Mutating an antibody against an AlpA family phage regulatory protein

The surface this antibody covers is a short helical stretch, nonpolar along one side, flanked by loops and strands that carry both acidic and basic side chains. It belongs to an AlpA family phage regulatory protein from Achromobacter, and the sequence may be just one domain.

Target: MSAEFRIEPVYVDLPTVALITTLAESTIQAMVTRNEFPAPRELSGRRVGYLYAEVVEWAASRPRSTILPPCNTGAKKRRRAPARSAGG

Starting antibody Fv: VH: QVQLQQPGAELVKPGASVKLSCKASGYTFTIYIIHWVKQRPGRGLEWIGRILFDLGPTAYNEKFKSKATLQVDKPSSTAYMQLSSLTSEDSAVYYCAREDPGFGIKFDYWGQGTTLTVSS VL: QAVVTQESALTTSPGETVTLTCRSSTGAVTDGNYANWVQEKPDHLFTGLIGGTSDRVPGVPARFSGSLIGDKAALTITGGQTEDEAIYFCALWQDSEHVFGGGTKLTVL

A model of the two together, with the target as the first chain:
């Protein structure tokens, strides 16, 4: 036996994909429609789920950004939302 | 046996903070989601938020965003919720509940609840 | 703000079938709301029953079933028993939050 068996979820639902990726559900659905995110798989009846490994692989394949997150000092005053106009 | 162990009671003073615990056993803790739910005296449930233990992302009910902070400690298989700036409105029973991601069952096993009393 | 509405109380008898409903103020309940049903018994004993509209938590008796009926989620107890006397909450996933209904007190006489 050369490898240990690991217990991971095989499938995750859309709310969980949103939690993992920090993207809105509607953004993910739009990206699937545009073939920019792994499509969900049919599970049973009317249920669909995302293959966990594909979501992780998609996340790992994102290009590195030249736009840095906002510094920590301005968020408490709620001066403005961070810039979110860079694709999606 | 899936179990979520919570302390039975906490008594705290207004203005303080408290950290409520939820110790998981009987399953692989790192893959599941832990939810926190508030029940005020009488009845009624309010969802506070959730945390994915393995990756650490959190989501909150907007009402609780400035009140609650969710955390996990992987070595102890324990989820925590910190409540800050306590007032009498925070007196309630607080539950943790488990979600198995990918199956649509969002609250399969529940802790016994911690009764928080905020009293001067 | 979205509201989830349940019957406040229902009465049934042993052996009878009863259906509890769960309505959203935002529109028809769909599978995308992942309707969950939770039972509360005395001394704050909570047990998950149903999730994802119709998926039974392992170990929950087969007399509990979940469905969509019209615009609502529904919990049906087929052949109710005296130990089914409890408060039943539904929860709907709406706008990236779980919203609980007010709970239905089921009395079994």
């Amino acid at each position: 036996m050369s490898a240990e068996f690991r217990i991971e979820p095989v499938y995750v639902d859309l709310p969980t994909v949103a939690l993992i990726t920090t993207l809105a559900e509607s953004t993910i659905q739009a990206m699937v429609t545009r073939n920019e995110f792994p499509a969900p798989r049919e599970l049973s009846g009317r249920r669909v789920g995302y293959l966990y490994a594909e979501v992780v692989e998609w996340a790992a394949s994102r290009p590195r950004s030249t736009i840095l997150p906002p510094c920590n000092t301005g968020a408490k005053k709620r001066r403005r939302a961070p810039a979110r106009s860079a694709g999606g | 046996q899936v179990q979520l162990q919570q302390p039975g009671a906490e008594l705290v003073k207004p203005g303080a903070s408290v950290k409520l615990s939820c110790k998981a056993s009987g399953y692989t803790f790192t893959i599941y989601i832990i939810h926190w739910v508030k029940q005020r005296p009488g009845r009624g449930l309010e969802w506070i938020g959730r945390i994915l233990f393995d990756l650490g992302p959190t989501a909150y009910n907007e009402k609780f965003k400035s009140k609650a902070t969710l955390q996990v400690d992987k070595p102890s298989s324990t989820a925590y919720m910190q409540l800050s700036s306590l007032t009498s409105e925070d007196s309630a029973v607080y539950y943790c509940a488990r979600e198995d991601p990918g199956f649509g069952i969002k609250f399969d096993y529940w802790g016994q609840g911690t009764t928080l009393t905020v009293s001067s | 703000q979205a509201v989830v509405t349940q019957e406040s109380a229902l009465t049934t008898s042993p052996g009878e079938t009863v259906t509890l409903t769960c309505r959203s103020s935002t529109g028809a309940v769909t599978d995308g709301n992942y309707a969950n049903w939770v039972q509360e018994k005395p001394d704050h004993l909570f047990t998950g029953l149903i999730g994802g509209t119709s998926d039974r938590v392992p170990g929950v008796p087969a007399r509990f079933s979940g469905s969509l009926i019209g615009d609502k989620a529904a919990l049906t107890i087929t052949g109710g028993q005296t130990e089914d006397e409890a408060i039943y909450f539904c929860a709907l996933w709406q706008d990236s939050e779980h919203v609980f209904g007010g709970g239905t007190k089921l009395t079994v006489l």

All structures and binding changes here come from computer prediction, and none is measured. Antibody residues are marked HC (heavy chain) or LC (light chain) and numbered sequentially along each chain; unmarked residues are the target's. Each mutant is made from the running best and compared with it.

We begin with HC L52F/G102A. HC Leu52, in CDR-H2, lies against Leu19 and Ile20, while HC Gly102, in CDR-H3, only grazes the region around Tyr11. When binding is evaluated, the pair is predicted to help, and it becomes the running best. HC Phe52 keeps both contacts and adds Pro9 and Tyr52, and HC Ala102 rests on Tyr11. Nearby, HC Asp54 gains a salt bridge to Arg6, and HC Pro101 gains contact with Thr16 and a backbone hydrogen bond to Asp13. Fuller nonpolar packing probably helps, though the credit cannot be divided.

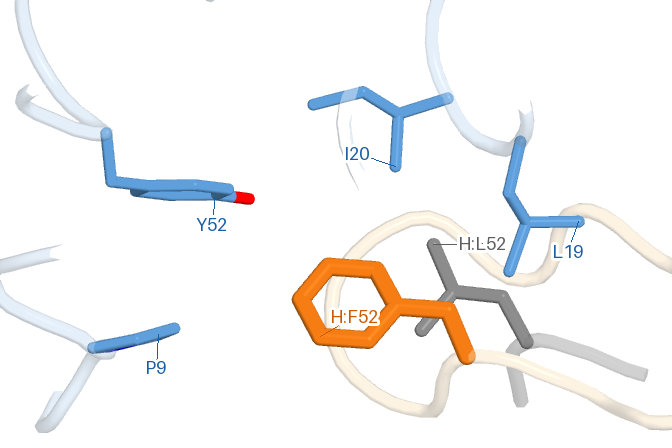
HC L52F beside Pro9, Leu19, Ile20 and Tyr52, with the old side chain gray, the new one orange and the target's residues blue. The close-ups each come from a single predicted structure, whose polar contacts are dashed; a bond that most other predictions lack is treated as absent in the text.

In HC I31F/P57W, the isoleucine being replaced lies along Ile7, Glu8 and Pro9, and the proline touches Leu19. All told, this mutant is predicted to bind far more weakly. It has no reliable pose from which to read contacts, but either ring may be too bulky.

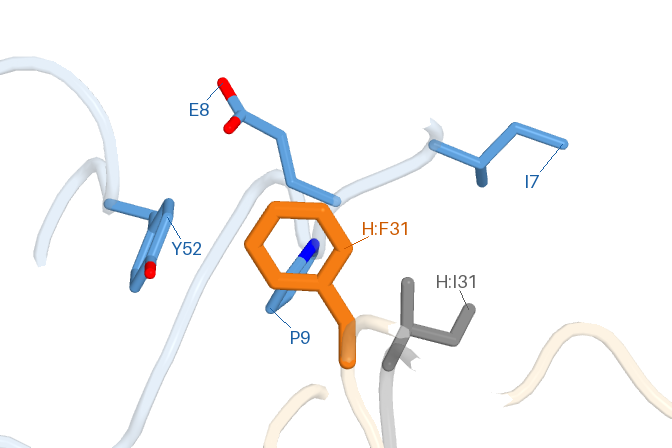
HC I31F laid onto the earlier design's pose, near Ile7, Glu8, Pro9 and Tyr52.

HC I31N/LC Y34F changes that same CDR-H1 isoleucine and removes the hydroxyl from a tyrosine touching Asp13 and Pro15. The thing to know is that it greatly weakens the predicted interaction. The pose is uncertain; polar asparagine may pack poorly, or the hydroxyl may matter.

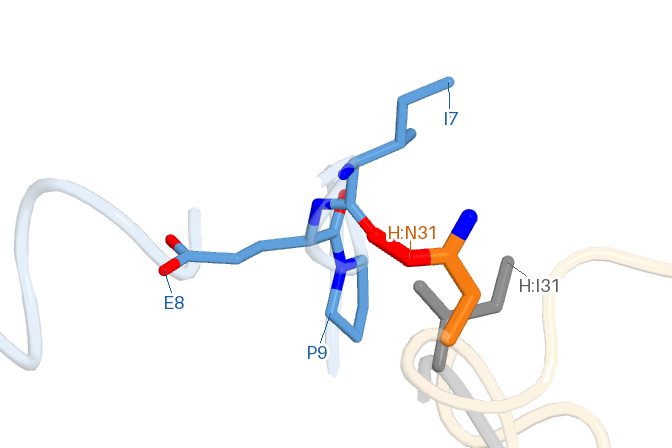
HC I31N with Ile7, Glu8 and Pro9.

Next is HC D54E/LC Y34L. HC Asp54 pairs with Arg6, hydrogen-bonds to Tyr52 and sits near the like-charged Glu8, while LC Tyr34 spans Asp13 and Pro15. The verdict is reduced predicted binding. HC Glu54 keeps the salt bridge but loses Tyr52, and LC Leu34 reaches only Pro15. A new hydrogen bond from the HC Ala102 backbone to Arg47 apparently does not compensate, which suggests that keeping a charge or a nonpolar character is not enough when the shape changes.

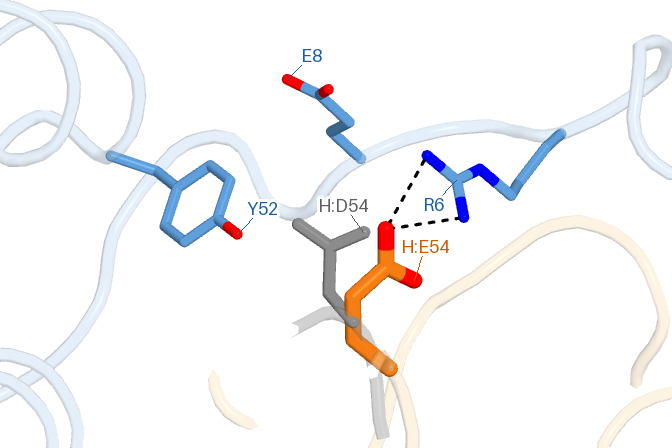
HC D54E with Arg6, Glu8 and Tyr52.

HC A102L/K106Y replaces the alanine on Tyr11 and the lysine that forms a salt bridge with Asp13. For this binder, the pair is expected to hinder binding severely. No dependable structure emerges. Tyrosine cannot supply the positive charge, and leucine may crowd a tight spot.

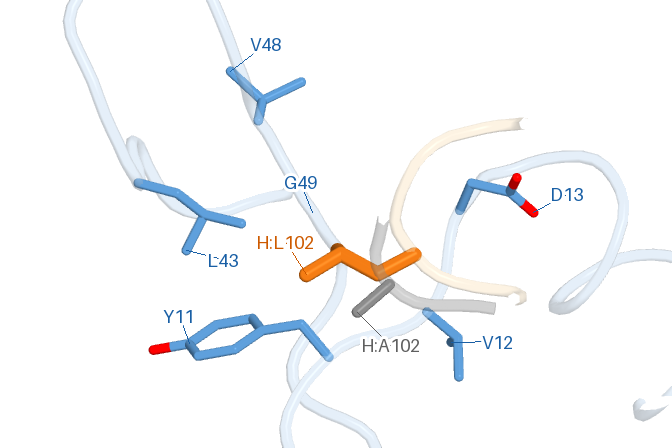
HC A102L among Tyr11, Val12, Asp13, Leu43, Val48 and Gly49.

HC F52I alters only the ring that touches Pro9, Leu19, Ile20 and Tyr52. Evaluated for binding, it is predicted to hurt. Its placement is unclear, but a short, branched side chain probably cannot span this patch. This single mutation supports phenylalanine as a contributor to the earlier gain.

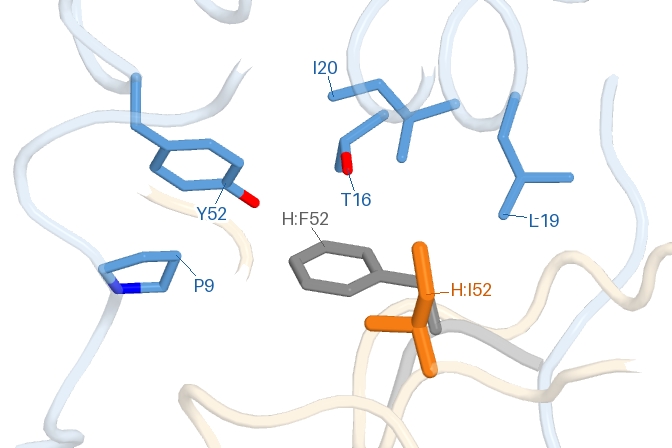
HC F52I with Pro9, Thr16, Leu19, Ile20 and Tyr52.

HC D54Y/LC Y34E returns to the aspartate by Arg6 and the tyrosine over Asp13 and Pro15. Overall, the modelled binding is much weaker. The complex is too uncertain to inspect, but the mutations remove one charge pair and could put an acid beside the acidic Asp13.

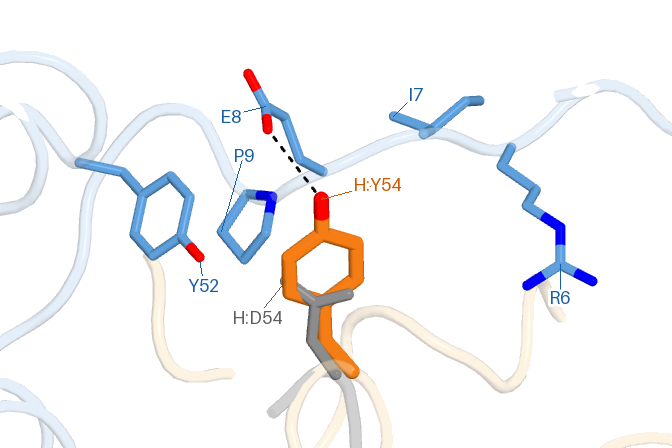
HC D54Y with Arg6, Ile7, Glu8, Pro9 and Tyr52.

In HC T28F/LC W93K, the original threonine touches Ile7, and the CDR-L3 tryptophan lies against Pro15 and hydrogen-bonds to Glu25. The main point is a sharply weaker predicted interaction, with no trustworthy pose. Lysine could in principle pair with Glu25, but it offers Pro15 no flat ring. The added bulk at HC 28 may also cost something.

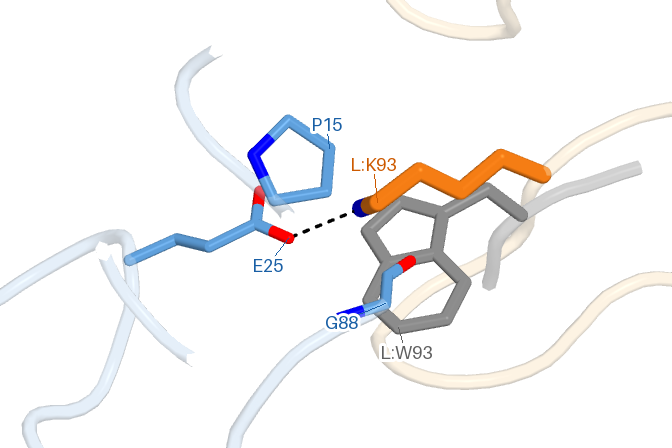
LC W93K with Pro15, Glu25 and Gly88.

HC D54G/P101R replaces the partner of Arg6 and a proline that touches Val12 and Thr16 while bonding to the Asp13 backbone. The computed verdict is greatly reduced binding, and the pose is unresolved. Both mutations add backbone freedom, which may loosen the loops, and the salt bridge from HC 54 is no longer possible.

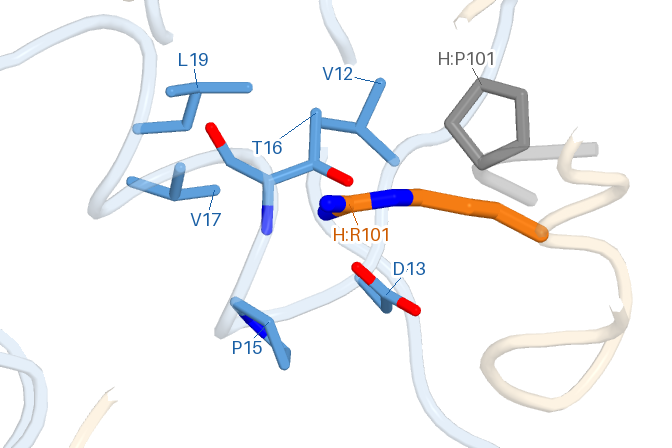
HC P101R laid onto the earlier design's pose, near Val12, Asp13, Pro15, Thr16, Val17 and Leu19.

HC A59M/LC W93G changes an alanine that just brushes Leu19 and the tryptophan at Pro15 and Glu25. Here the mutations are predicted to hinder binding greatly. No firm pose results. Losing the whole indole ring is a plausible cause, though methionine may contribute.

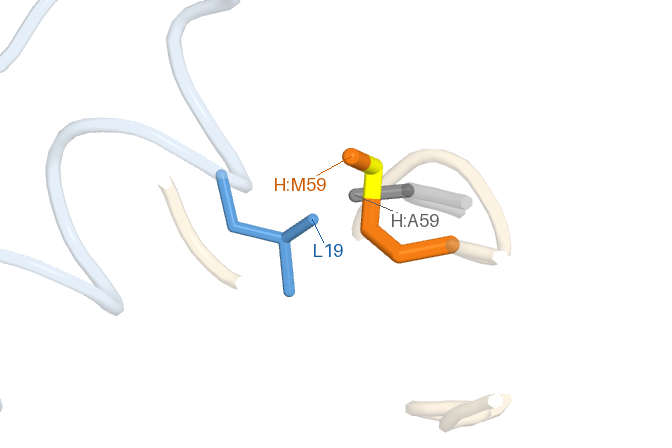
HC A59M beside Leu19.

HC D54F/LC W93V puts nonpolar side chains in place of the hydrogen-bonding partners of Tyr52 and Glu25. On evaluation, predicted binding suffers badly. Contacts cannot be assigned, but neither new side chain can make those bonds or pair with Arg6.

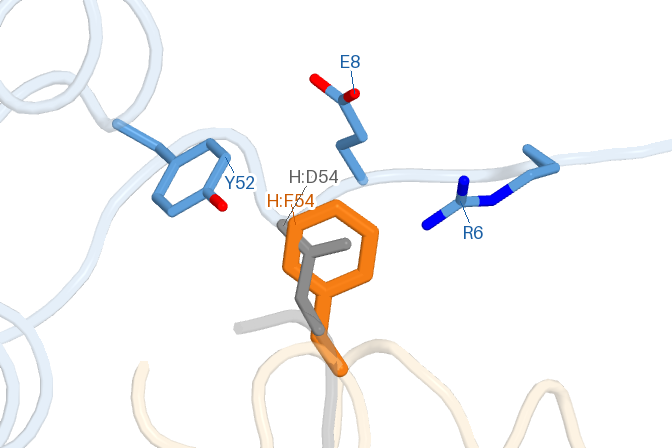
HC D54F with Arg6, Glu8 and Tyr52.

HC F103Y adds a hydroxyl to a residue whose backbone hydrogen-bonds to Arg47. On balance, the mutant is predicted to bind more weakly. The tyrosine leans on Arg47 without that bond, and the salt bridge between HC Asp54 and Arg6 disappears. A small rearrangement may be responsible, though the contacts do not show how the hydroxyl causes it.

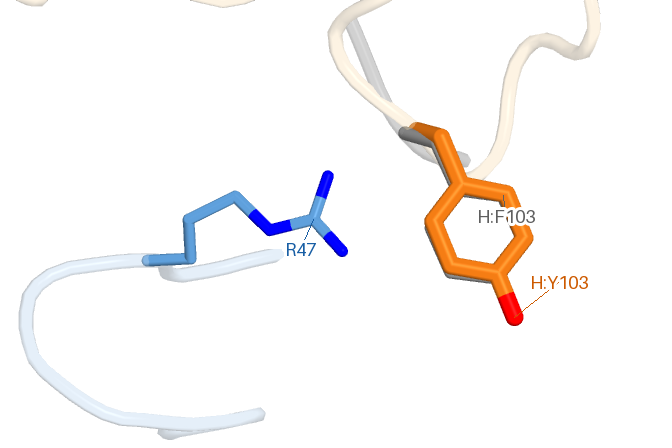
HC F103Y beside Arg47.

HC P57T/A59L changes two CDR-H2 residues at Leu19, the proline in contact and the alanine scarcely so. What matters is that the predicted interaction weakens. The pose is doubtful; perhaps this edge has little room for branched side chains.

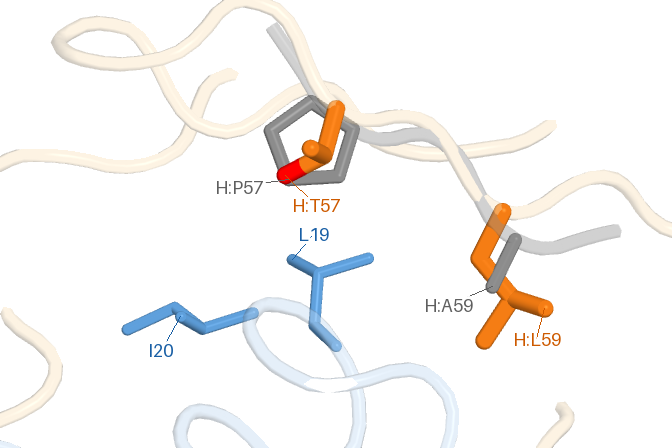
HC P57T/A59L near Leu19 and Ile20.

HC P57A/T58S changes that proline again, along with a threonine that only skims Leu19. The verdict is greatly improved predicted binding, and this becomes the running best. HC Ala57 still touches Leu19, and HC Ser58 stays marginal. HC Phe52 gains Thr16, while HC Ile31 trades Ile7, Glu8 and Pro9 for Val10 and Tyr52. Smaller side chains and release from proline's constraint may let the loop settle better, but neither mutation is tested alone.

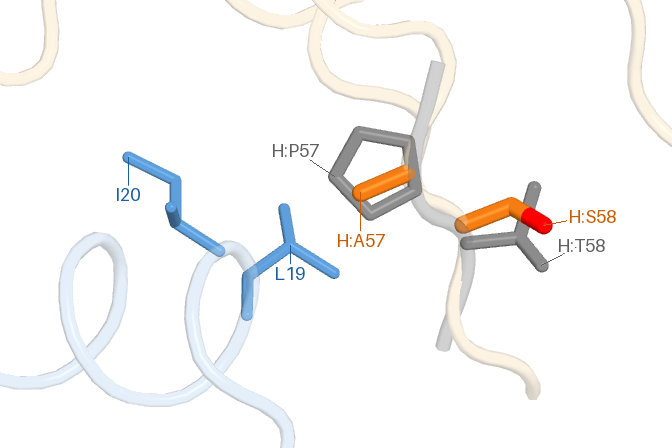
HC P57A/T58S near Leu19 and Ile20.

HC F53D replaces a CDR-H2 phenylalanine that has no consistent contact with the target. For this binder, it is predicted to help binding, and it is carried forward as the running best. The aspartate makes no lasting contact either, but the pose shifts. HC Thr30 now hydrogen-bonds to the Ile7 backbone, HC Ile31 leaves Val10 and Tyr52 for Ile7 and Glu8, and HC Phe52 loses Thr16. The benefit seems indirect, and the contacts do not fully explain it.

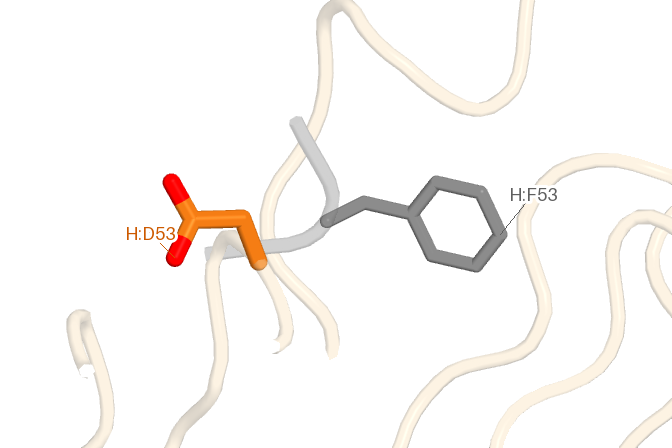
HC F53D, with the old binder laid onto the new pose and no target residue close enough to draw.

HC I33F enlarges a CDR-H1 side chain that rests against Thr16. With binding evaluated, the mutation is predicted to hurt a great deal. No credible pose is found, and the ring is probably too large for the space against the helix.

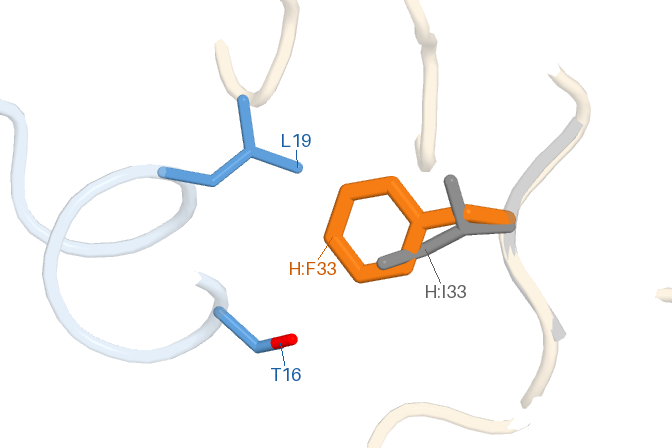
HC I33F laid onto the earlier design's pose, near Thr16 and Leu19.

The best design overall carries HC L52F/F53D/P57A/T58S/G102A. It is predicted to bind far better than the start, with a confidently modelled interface.

Final design: VH: QVQLQQPGAELVKPGASVKLSCKASGYTFTIYIIHWVKQRPGRGLEWIGRIFDDLGASAYNEKFKSKATLQVDKPSSTAYMQLSSLTSEDSAVYYCAREDPAFGIKFDYWGQGTTLTVSS VL: QAVVTQESALTTSPGETVTLTCRSSTGAVTDGNYANWVQEKPDHLFTGLIGGTSDRVPGVPARFSGSLIGDKAALTITGGQTEDEAIYFCALWQDSEHVFGGGTKLTVL

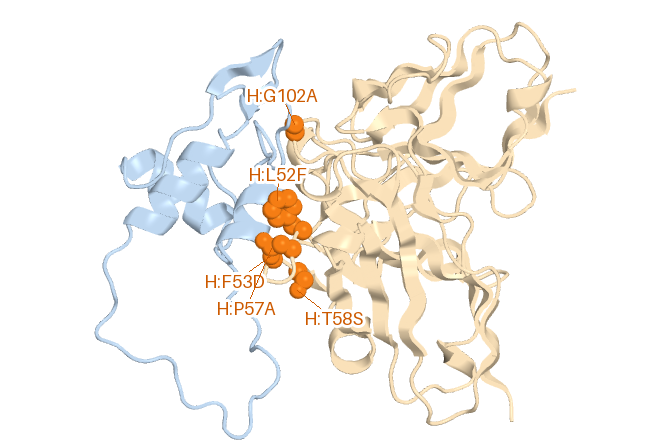
The whole final complex, with the target pale blue, the binder pale orange and the side chains that differ from the start as orange spheres.

The predictions favor closely fitted nonpolar packing: an aromatic ring at HC 52 against Pro9, Ile20 and Tyr52, isoleucines at HC 31 and 33, proline at HC 101, phenylalanine at HC 103, and small residues at HC 57 to 59 and 102. They also favor LC Tyr34 and LC Trp93 around Pro15, with the tryptophan bonding to Glu25. Charges in the final model are complementary where HC Lys106 meets Asp13, LC Asp31 meets Arg46 and LC Asp55 meets Arg47, although HC Glu99 remains near Asp13. Aspartate is preferred to phenylalanine at HC 53 and is worth keeping at HC 54, even though its salt bridge is absent from the final model.

The predictions argue against extra bulk near Thr16 and Leu19, against replacing the interface's aromatic rings, and against removing charge partners. That evidence is clearest at HC 33, 52, 53 and 103, which are tested singly; elsewhere it rests on paired mutations or on modelled contacts alone.